User: I have a two-helix minibinder of 78 residues and its target, a recombinase family protein from Erysipelotrichales. The sequence may be only one domain of the protein.
Target sequence: MQKKKAWIYARVSERTQRNLIFYQKDLLCSLAEHMNLEVCGFVHEITKGNTLNTKGIRDILVHVRRKDFDVLLIYDWTRLVIYRDLFMEFKMFCDQHHVSILTIQDIETRFLG
Starting binder: SSPRAKALAKLKKKEKKIREKYMKIRAKKAAVEEAGGEGAEEEIEVLDRIEMRILRPLAEVQKAFFSVLSVPLQALFQ

Predicted starting complex, target first:
Amino acid sequence: MQKKKAWIYARVSERTQRNLIFYQKDLLCSLAEHMNLEVCGFVHEITKGNTLNTKGIRDILVHVRRKDFDVLLIYDWTRLVIYRDLFMEFKMFCDQHHVSILTIQDIETRFLG
Amino acid sequence: SSPRAKALAKLKKKEKKIREKYMKIRAKKAAVEEAGGEGAEEEIEVLDRIEMRILRPLAEVQKAFFSVLSVPLQALFQ
């Protein structure tokens, strides 16, 4: 069976929060390794998270439309956008292209209870 | 409970303690950023260093969590 393919997305609101980018990447790469996922790419941004119309999200969406990966790894849903309705819109588009979104919080919730 | 469940519970308890420290620093940093003013940049630099010292052990606990769950995690995607 082929390894599932993953992309990682990390976002912070201010340049002074760059340590959180490295933290997110480090942790999500470790998660991908333990899940035996092939990491195909990594996108990071310094944006407010108030819109889906950013360069980083557009880059991810190119790969979603191409269906060239299986799972998007993010720390939690607010790392994509800060508004739940925008996150659900993005998630619905990913689902339509057979791309799952997986977060650290999902893992903790699923396996602790 | 199983040995795995005990290990996860210990890691979660440790994560919670470290995350409480992290959230205090994050809140202080956010307050300084919003208020701005004289000395804010120096205060942010200090808080950045403290934040990094907290984030490292936090990440190690979370990675240990993944190690304990390695077999179940791989089963999610076959």
């Amino acid at each position: 069976m082929q390894k599932k393919k993953a992309w990682i997305y990390a976002r912070v609101s201010e340049r002074t929060q760059r340590n959180l980018i490295f933290y997110q990447k480090d942790l999500l790469c470790s998660l991908a390794e333990h899940m035996n996922l092939e990491v195909c790419g990594f996108v990071h941004e310094i944006t407010k998270g108030n819109t889906l119309n950013t360069k980083g999200i557009r880059d991810i969406l190119v790969h979603v439309r191409r269906k060239d990966f299986d799972v998007l790894l993010i720390y939690d849903w607010t790392r994509l956008v800060i508004y739940r309705d925008l996150f659900m819109e993005f998630k619905m588009f990913c689902d339509q292209h057979h791309v799952s979104i997986l977060t650290i919080q999902d893992i903790e919730t699923r396996f602790l209870g | 409970s199983s040995p795995r469940a005990k290990a996860l519970a210990k890691l979660k308890k440790k994560e919670k303690k470290i995350r409480e420290k992290y959230m205090k620093i994050r809140a202080k940093k956010a307050a300084v950023e919003e208020a701005g003013g004289e000395g804010a940049e120096e205060e942010i630099e200090v808080l950045d260093r403290i934040e990094m010292r907290i984030l490292r052990p936090l990440a190690e606990v979370q990675k240990a969590f993944f190690s304990v769950l390695s077999v179940p995690l791989q089963a999610l995607f076959q």
Which surface of the target does the binder cover?

Model: Mostly a greasy strip made by two target helices. Leu20, Tyr23, Leu27, Leu31 and Met35 line one, and Ile104, Ile107, Phe111 and Leu112 line the other. Polar groups edge it: Asn19, Asp26, His34, Tyr75 and Glu108. The binder's second helix supplies most of the contacts, while its first helix reaches Leu112, Glu108, Tyr75, Leu20 and Thr16. Both the structures and the verdicts on binding here come from computation, not from measurement. Mutations also arrive in groups, so a result belongs to the group.

User: The first trial combines Tyr22Ser, Leu58Thr and Leu76His. In the starting design, Tyr22 on the first helix packs against target Leu20. On the second helix, Leu58 packs against Tyr23, and Leu76 against Met35 and Arg110. Do these mutations strengthen or weaken the complex?

Model: They weaken it, by a large predicted margin, and the starting design remains the working design. The modelled placement is too uncertain to read new contacts from. A likely reason is that all three mutations give up apolar or aromatic surface where the target offers Leu20, Tyr23 and Met35.

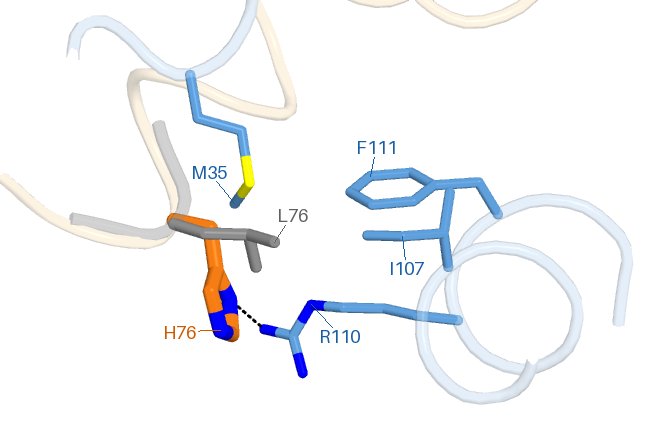
Leu76His, with the old side chain gray, the new one orange, and target residues Met35, Ile107, Arg110 and Phe111 blue. Only one of the repeated predictions is pictured each time, with dashes for its possible hydrogen bonds; the description keeps to bonds found in a majority of the models.

User: Next, Arg19Leu, Arg26Phe and Gln78Phe. Arg19 hydrogen-bonds to target Tyr75, Arg26 has no lasting contact, and Gln78, in the tail after the second helix, only brushes Met1. Quick sanity check: gain, loss, or wash?

Model: A predicted loss, so the working design stands. Phe78 does find Lys4, Met35, Leu37 and Val71, and Phe26 packs on Gln17. But Leu19 touches nothing steadily, and elsewhere Pro72 loses Phe111 and Leu73 loses Leu31. Leucine cannot replace arginine's hydrogen bond, which may be part of the cost. New contacts alone don't guarantee a better prediction.

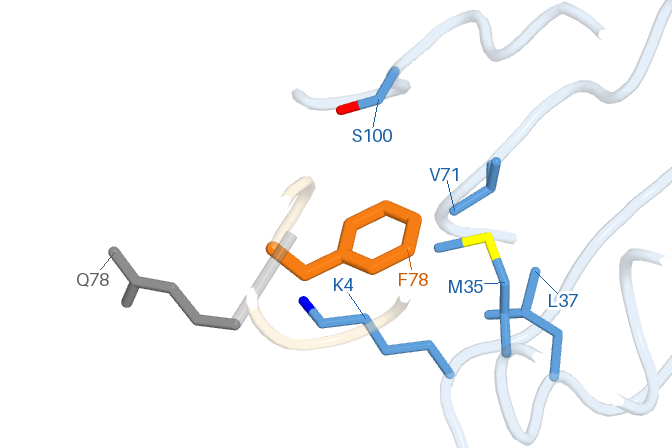
Gln78Phe, with the old binder laid onto the new pose, near target Lys4, Met35, Leu37, Val71 and Ser100.

User: Now three on the second helix: Ala59Glu, Gln62Asn and Leu73Val. Ala59 packs on Tyr23. Gln62 hydrogen-bonds to Tyr23 and Tyr75 and lies against Leu27. Leu73 fills the space among Leu31, Met35, Ile107 and Phe111. If these were made, would binding suffer?

Model: Yes, it is predicted to suffer badly, and nothing is carried forward. Again the model gives no trustworthy placement, so the new contacts are unknown. The trio puts a charge beside Tyr23 and shortens two side chains that reach the target, which plausibly undermines the center of the interface.

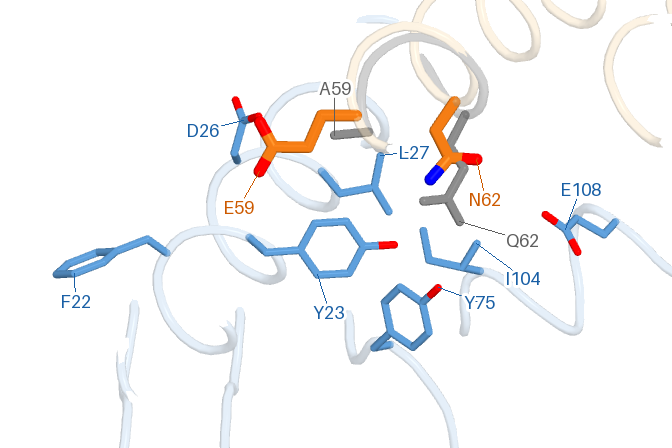
Gln62Asn and Ala59Glu, with the variant laid onto the earlier design's pose, near target Phe22, Tyr23, Asp26, Leu27, Tyr75, Ile104 and Glu108.

User: Then Glu15Asp, Phe65Tyr, Leu73Ile and Gln78Arg. Glu15 on the first helix sits near target Glu108, like charge facing like. Phe65 packs on Glu108 and Leu112, Leu73 holds its four apolar neighbors, and Gln78 barely meets Met1. Is binding worse or better?

Model: Much worse, according to the prediction, so the working design is unchanged. Ile73 keeps Met35 and Ile107 but loses Leu31 and Phe111, while Asp15, Tyr65 and Arg78 make no steady contact. Lys12 also loses its salt bridge with Glu108, and Gln62 both its hydrogen bonds. Tyrosine's added polarity may suit the spot by Leu112 poorly, though the losses are too widespread to pin on one residue.

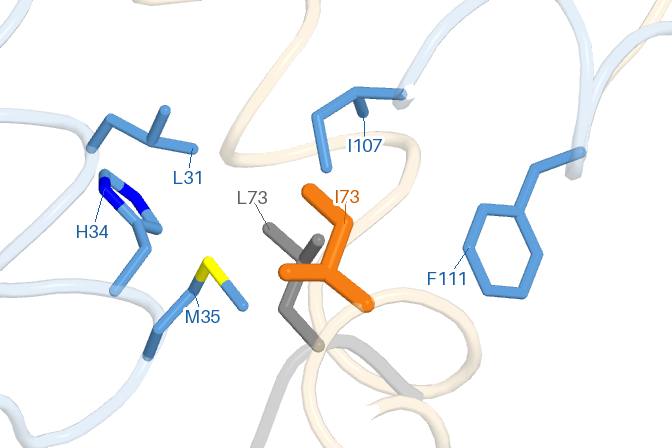
Leu73Ile among target Leu31, His34, Met35, Ile107 and Phe111.

User: Take Tyr22His, Ala59Leu and Phe77Met. Tyr22 packs on Leu20, Ala59 on Tyr23, and Phe77, near the end of the second helix, on Lys4, Met35 and Val71. Would this variant be a stronger or a weaker candidate?

Model: Stronger, it seems from the prediction, and all three mutations enter the working design. Leu59 now reaches Asp26 and Leu27 as well as Tyr23. Met77 keeps Lys4 and Met35 and trades Val71 for Leu37, while His22 only grazes Leu20. The larger apolar side chain at 59 is a plausible contributor, but the trial doesn't separate it from the others.

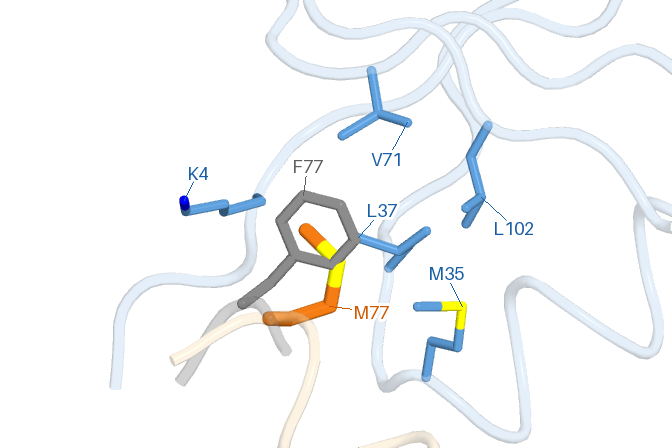
Phe77Met near target Lys4, Met35, Leu37, Val71 and Leu102.

User: On that design, consider Leu8Phe, Phe66Met and Leu76Pro. Leu8, early in the first helix, packs on Leu112. Phe66 sits among Leu27, Ser30, Leu31, His34 and Ile104, and Leu76 now touches Met35 and Phe111. Does the variant lose or gain affinity relative to the working design?

Model: It is predicted to lose a great deal of affinity, and the working design stays put. Phe8 actually gains contacts with Glu108 and Phe111. Met66, however, lets go of Ile104, and Pro76 merely grazes Arg110. The smaller proline probably cannot cover the apolar surface that Leu76 did.

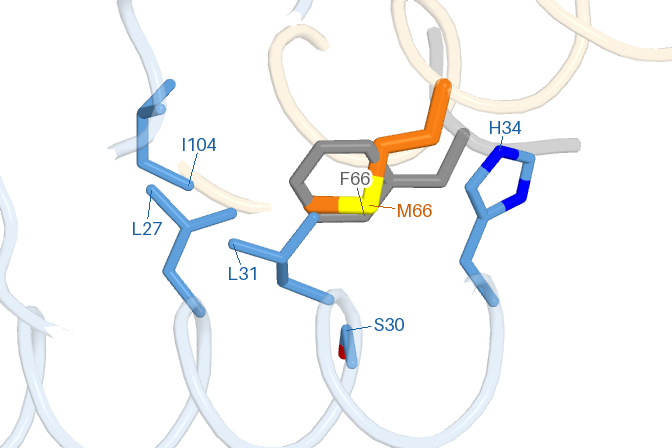
Phe66Met among target Leu27, Ser30, Leu31, His34 and Ile104.

User: Next come Ser67Thr and Pro72Glu, both on the second helix. Ser67 hydrogen-bonds to His34, and Pro72 packs on Phe111. Do they strengthen or weaken the complex?

Model: The prediction is that they strengthen it, so both are carried forward. Thr67 keeps the hydrogen bond to His34, and Glu72 still packs on Phe111. With the listed contacts essentially unchanged, they don't explain the gain.

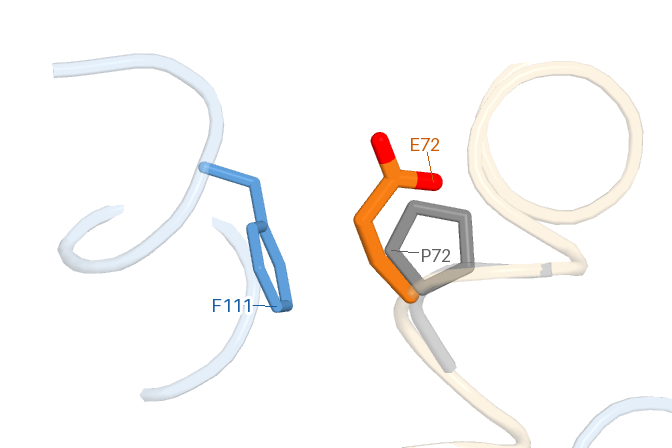
Pro72Glu beside target Phe111.

User: Lys29Met and Arg49Lys, then. Lys29 on the first helix hydrogen-bonds to the backbone of Thr16 and packs against that residue, while Arg49 on the second touches nothing steadily. Gain, loss, or wash?

Model: A wash, as predicted, and the working design keeps Lys29 and Arg49. Met29 hardly meets Thr16, and Lys49 is as idle as Arg49 was. Asp48 picks up a hydrogen bond to Asn19, which may offset the one methionine cannot make.

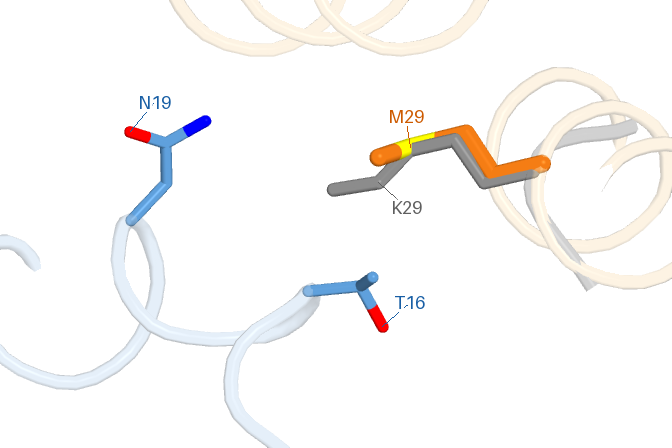
Lys29Met near target Thr16 and Asn19.

User: Now Phe65Leu, Thr67Gln and Leu69Gln. Phe65 packs on Leu112, Thr67 hydrogen-bonds to His34, and Leu69 packs on Phe111 and Leu112. Would binding suffer?

Model: Yes, heavily, by the prediction, and the working design is retained. Leu65 has no steady contact, Gln67 scarcely meets His34, and Gln69 keeps Phe111 but not Leu112. Arg19 gains a salt bridge with Glu108, yet Leu8 also loses Leu112. Polar glutamine is probably a poor match for the apolar pair that Leu69 covers.

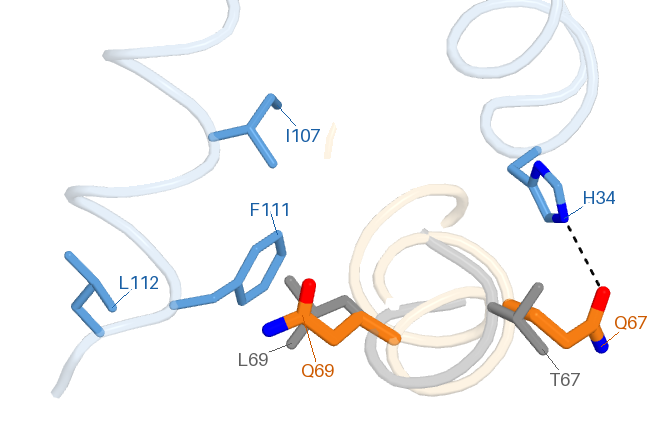
Leu69Gln and Thr67Gln near target His34, Ile107, Phe111 and Leu112.

User: Try His22Met, Gln62Tyr and Thr67Gln. His22 just grazes Leu20, Gln62 hydrogen-bonds to Tyr23 and Tyr75 while packing on Leu27, and Thr67 bonds to His34. Is binding worse or better?

Model: Far worse, on the prediction, so none is kept. Gln67 holds its bond to His34 this time. Tyr62 packs on Leu27 and Ile104 and hydrogen-bonds to Glu108, but gives up both target tyrosines. Met22 has no steady contact, and Glu51 loses its hydrogen bond to Asn19. The bulkier ring at 62 may be at fault, though this trial cannot isolate it.

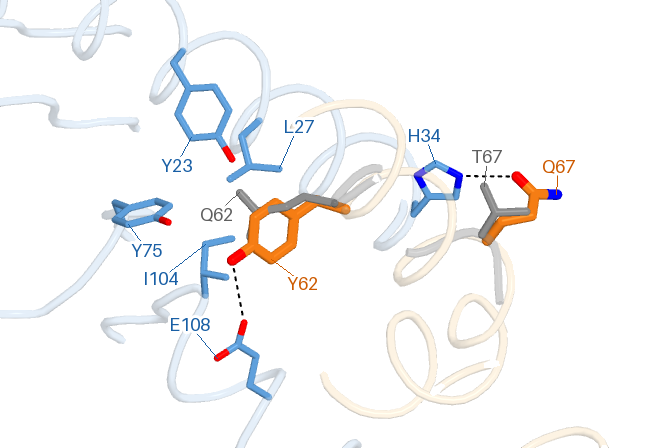
Gln62Tyr and Thr67Gln near target Tyr23, Leu27, His34, Tyr75, Ile104 and Glu108.

User: What about two tryptophans, Asp48Trp and Met77Trp? Asp48, early in the second helix, hydrogen-bonds to Asn19 through its backbone, and Met77 packs on Met35 and Leu37. A stronger or a weaker candidate?

Model: Much weaker, it seems from the prediction, and the working design stays. Both newcomers make contacts: Trp48 with target Leu20 and Arg79, Trp77 with Lys4, Met35, Leu37 and Val71. Meanwhile Glu33 loses Thr16, Glu51 its bond to Asn19, and Phe66 Ile104. Perhaps the bulk of the tryptophans is accommodated at the neighbors' expense.

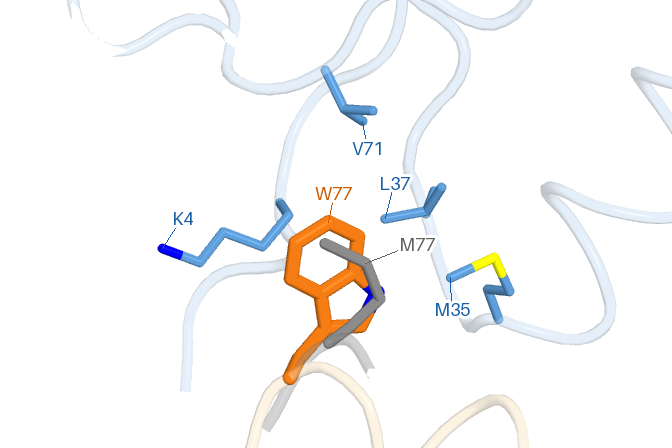
Met77Trp near target Lys4, Met35, Leu37 and Val71.

User: Then Thr67Ile with Leu69Arg. Thr67 hydrogen-bonds to His34, and Leu69 packs on Phe111 and Leu112. Does affinity go up or down?

Model: Down, the prediction says, and the working design is unaltered. Ile67 only skims His34, and Arg69 keeps Leu112 but loses Phe111. Isoleucine's side chain cannot hydrogen-bond and arginine brings charge to an apolar patch, so a mismatch of polarity at both places is a reasonable reading.

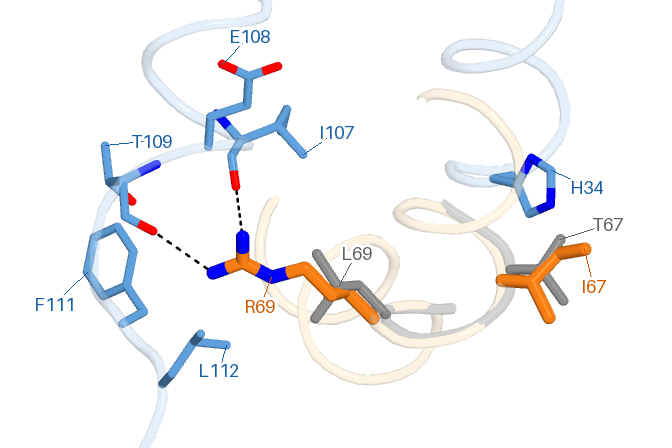
Leu69Arg and Thr67Ile near target His34, Ile107, Glu108, Thr109, Phe111 and Leu112.

User: Phe65Pro and Leu69Glu come next. Phe65 packs on Leu112, and Leu69 on both Phe111 and Leu112. Is the complex strengthened or weakened?

Model: Weakened, and severely, in the prediction; the working design remains. The model cannot place this variant with confidence, so no new contacts can be named. Proline generally fits badly in the middle of a helix, which may be why, though the new charge at 69 could matter too.

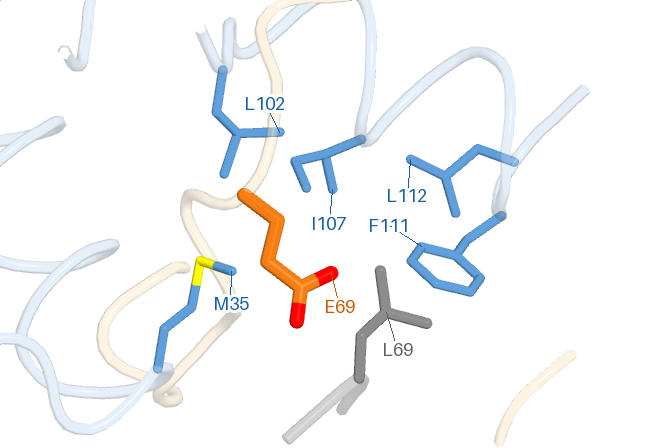
Leu69Glu, with the variant laid onto the earlier design's pose, near target Met35, Leu102, Ile107, Phe111 and Leu112.

User: Now a group of four: Lys14Gln, Glu33Asp, Gln62Asp and Gln74Lys. Binder Lys14 touches nothing steadily. Glu33, late in the first helix, packs on and hydrogen-bonds to Thr16 but lies near the like charge of target Glu14. Gln62 bonds to Tyr23 and Tyr75 and packs on Leu27, and Gln74 only skims His34. Gain, loss, or wash?

Model: A predicted gain, and all four join the working design. Asp62 keeps Tyr23 and Leu27 but drops Tyr75. Asp33 still packs on Thr16 without the hydrogen bond, Gln14 stays idle, and Lys74 lightly touches His34 and Met35. Elsewhere, Arg19 gains a hydrogen bond to Tyr23, His22 packs on Leu20, and Met52 on Phe22. The shorter Asp33 may ease the repulsion from Glu14, but credit stays with the group.

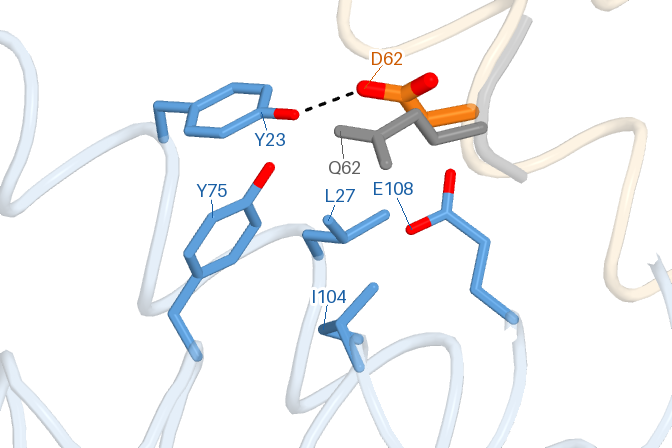
Gln62Asp near target Tyr23, Leu27, Tyr75, Ile104 and Glu108.

User: With those in place, consider Lys29Met, Leu69Val and Met77Leu. Lys29 hydrogen-bonds to the backbone of Thr16, Leu69 packs on Phe111 and Leu112, and Met77 on Met35, Leu37 and Val71. Would binding suffer?

Model: No, it is predicted to hold steady, and with no gain the working design keeps its own residues. Val69 retains only Phe111. Leu77 keeps Met35 and Leu37 and swaps Val71 for Lys4. Met29 barely reaches Thr16, but Arg26 now hydrogen-bonds to that residue's backbone, which may compensate.

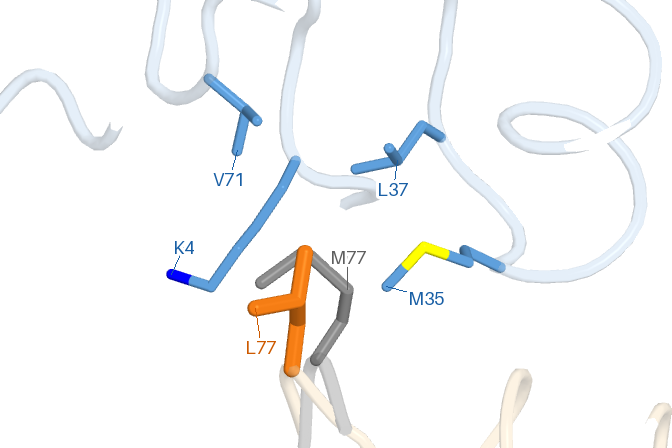
Met77Leu near target Lys4, Met35, Leu37 and Val71.

User: Asp48Glu, Leu59Tyr and Leu76Gln, next. Asp48 bonds to Asn19 through its backbone, Leu59 packs on Phe22, Tyr23, Asp26 and Leu27, and Leu76 on Met35 and Arg110. Better or worse?

Model: Far worse, by prediction, so the working design stands. The whole binder shifts on the target. Glu48 forms salt bridges with target Arg11 and Arg79, and Tyr59 packs on Tyr23, Leu27 and Tyr75, but Gln76 touches nothing steadily. Leu8 loses Leu112, and Arg19 loses Tyr23. Polar Gln76 is probably a weak substitute beside Met35, though any of the three could drive the shift.

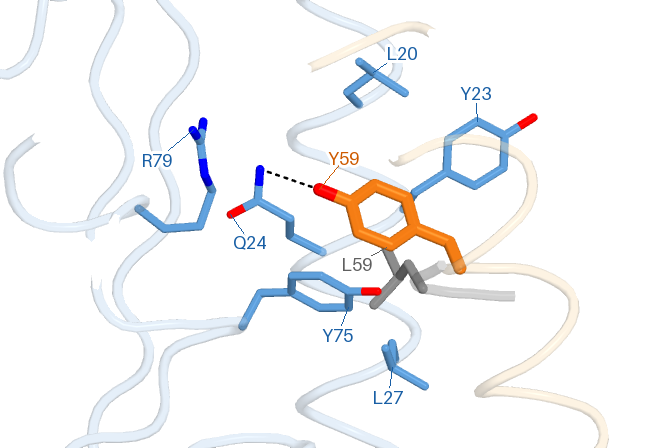
Leu59Tyr, with the old binder laid onto the new pose, near target Leu20, Tyr23, Gln24, Leu27, Tyr75 and Arg79.

User: And Met52Trp with Leu55Asp? Met52 packs on Asn19 and Phe22, and Leu55, one turn along the second helix, on Asn19, Leu20 and Tyr23. A stronger or a weaker candidate?

Model: Weaker by a wide margin, the prediction suggests, and neither is adopted. Trp52 and Asp55 each do little more than brush Asn19, and Leu59 loses Phe22. A charged aspartate is likely a poor replacement for leucine against Leu20 and Tyr23.

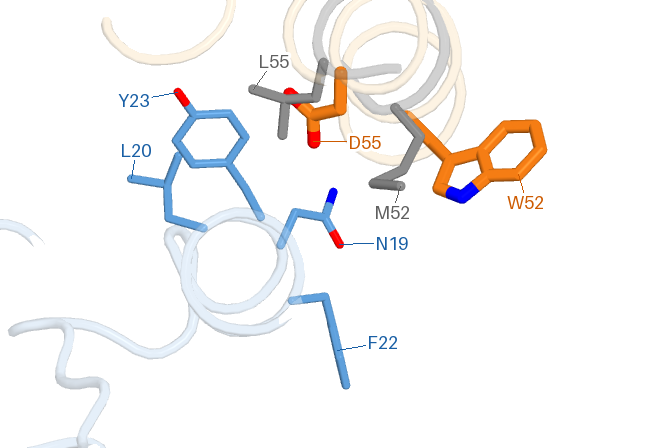
Leu55Asp and Met52Trp near target Asn19, Leu20, Phe22 and Tyr23.

User: Which design is the overall best, and what separates it from the start?

Model: It is the working design that took in Lys14Gln, Glu33Asp, Gln62Asp and Gln74Lys, on top of Tyr22His, Ala59Leu, Phe77Met, Ser67Thr and Pro72Glu. It is predicted to bind far better than the starting design, and its modelled interface is confident.
Final binder: SSPRAKALAKLKKQEKKIREKHMKIRAKKAAVDEAGGEGAEEEIEVLDRIEMRILRPLLEVDKAFFTVLSVELKALMQ

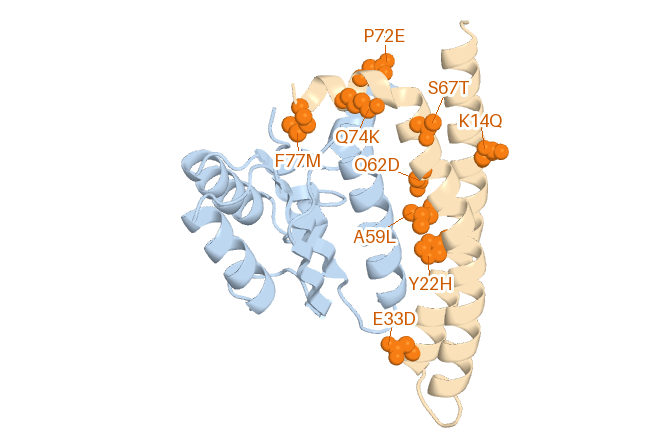
The whole final complex, with the target pale blue, the binder pale orange, and side chains that differ from the start shown as orange spheres.

User: So what does this target want from a binder?

Model: The predictions favor a second helix with an apolar face. Leu55, Leu58 and Leu59 cover Leu20, Tyr23 and Leu27; Phe65 and Leu69 cover Phe111 and Leu112; Phe66, Leu73 and Leu76 cover the stretch from Leu27 to Met35 and across to Ile107. Every group that put a polar or charged residue at 55, 58, 59, 69 or 76 is predicted to bind worse, though always alongside other mutations. Size matters as well: valine at 69 and leucine at 77 come in a neutral group, whereas tryptophan at 77 comes in a poor one.

Around that core, a few polar partners look worth keeping: a small hydroxyl residue at 67 for His34, Asp62 for Tyr23, Lys63 for Asp26, and Arg19 for Tyr23 and Tyr75. Glutamine at 67 appears only in losing groups, even when it keeps the bond to His34. Lys29 seems replaceable, since methionine there sits in two neutral groups.

What to avoid, then, is charge on the apolar strip, proline within the second helix at 65 or 76, and bulk added merely to collect contacts. Several variants gain contacts and are still predicted to bind worse. Since no mutation is tested alone, each of these lessons is a lead to check singly.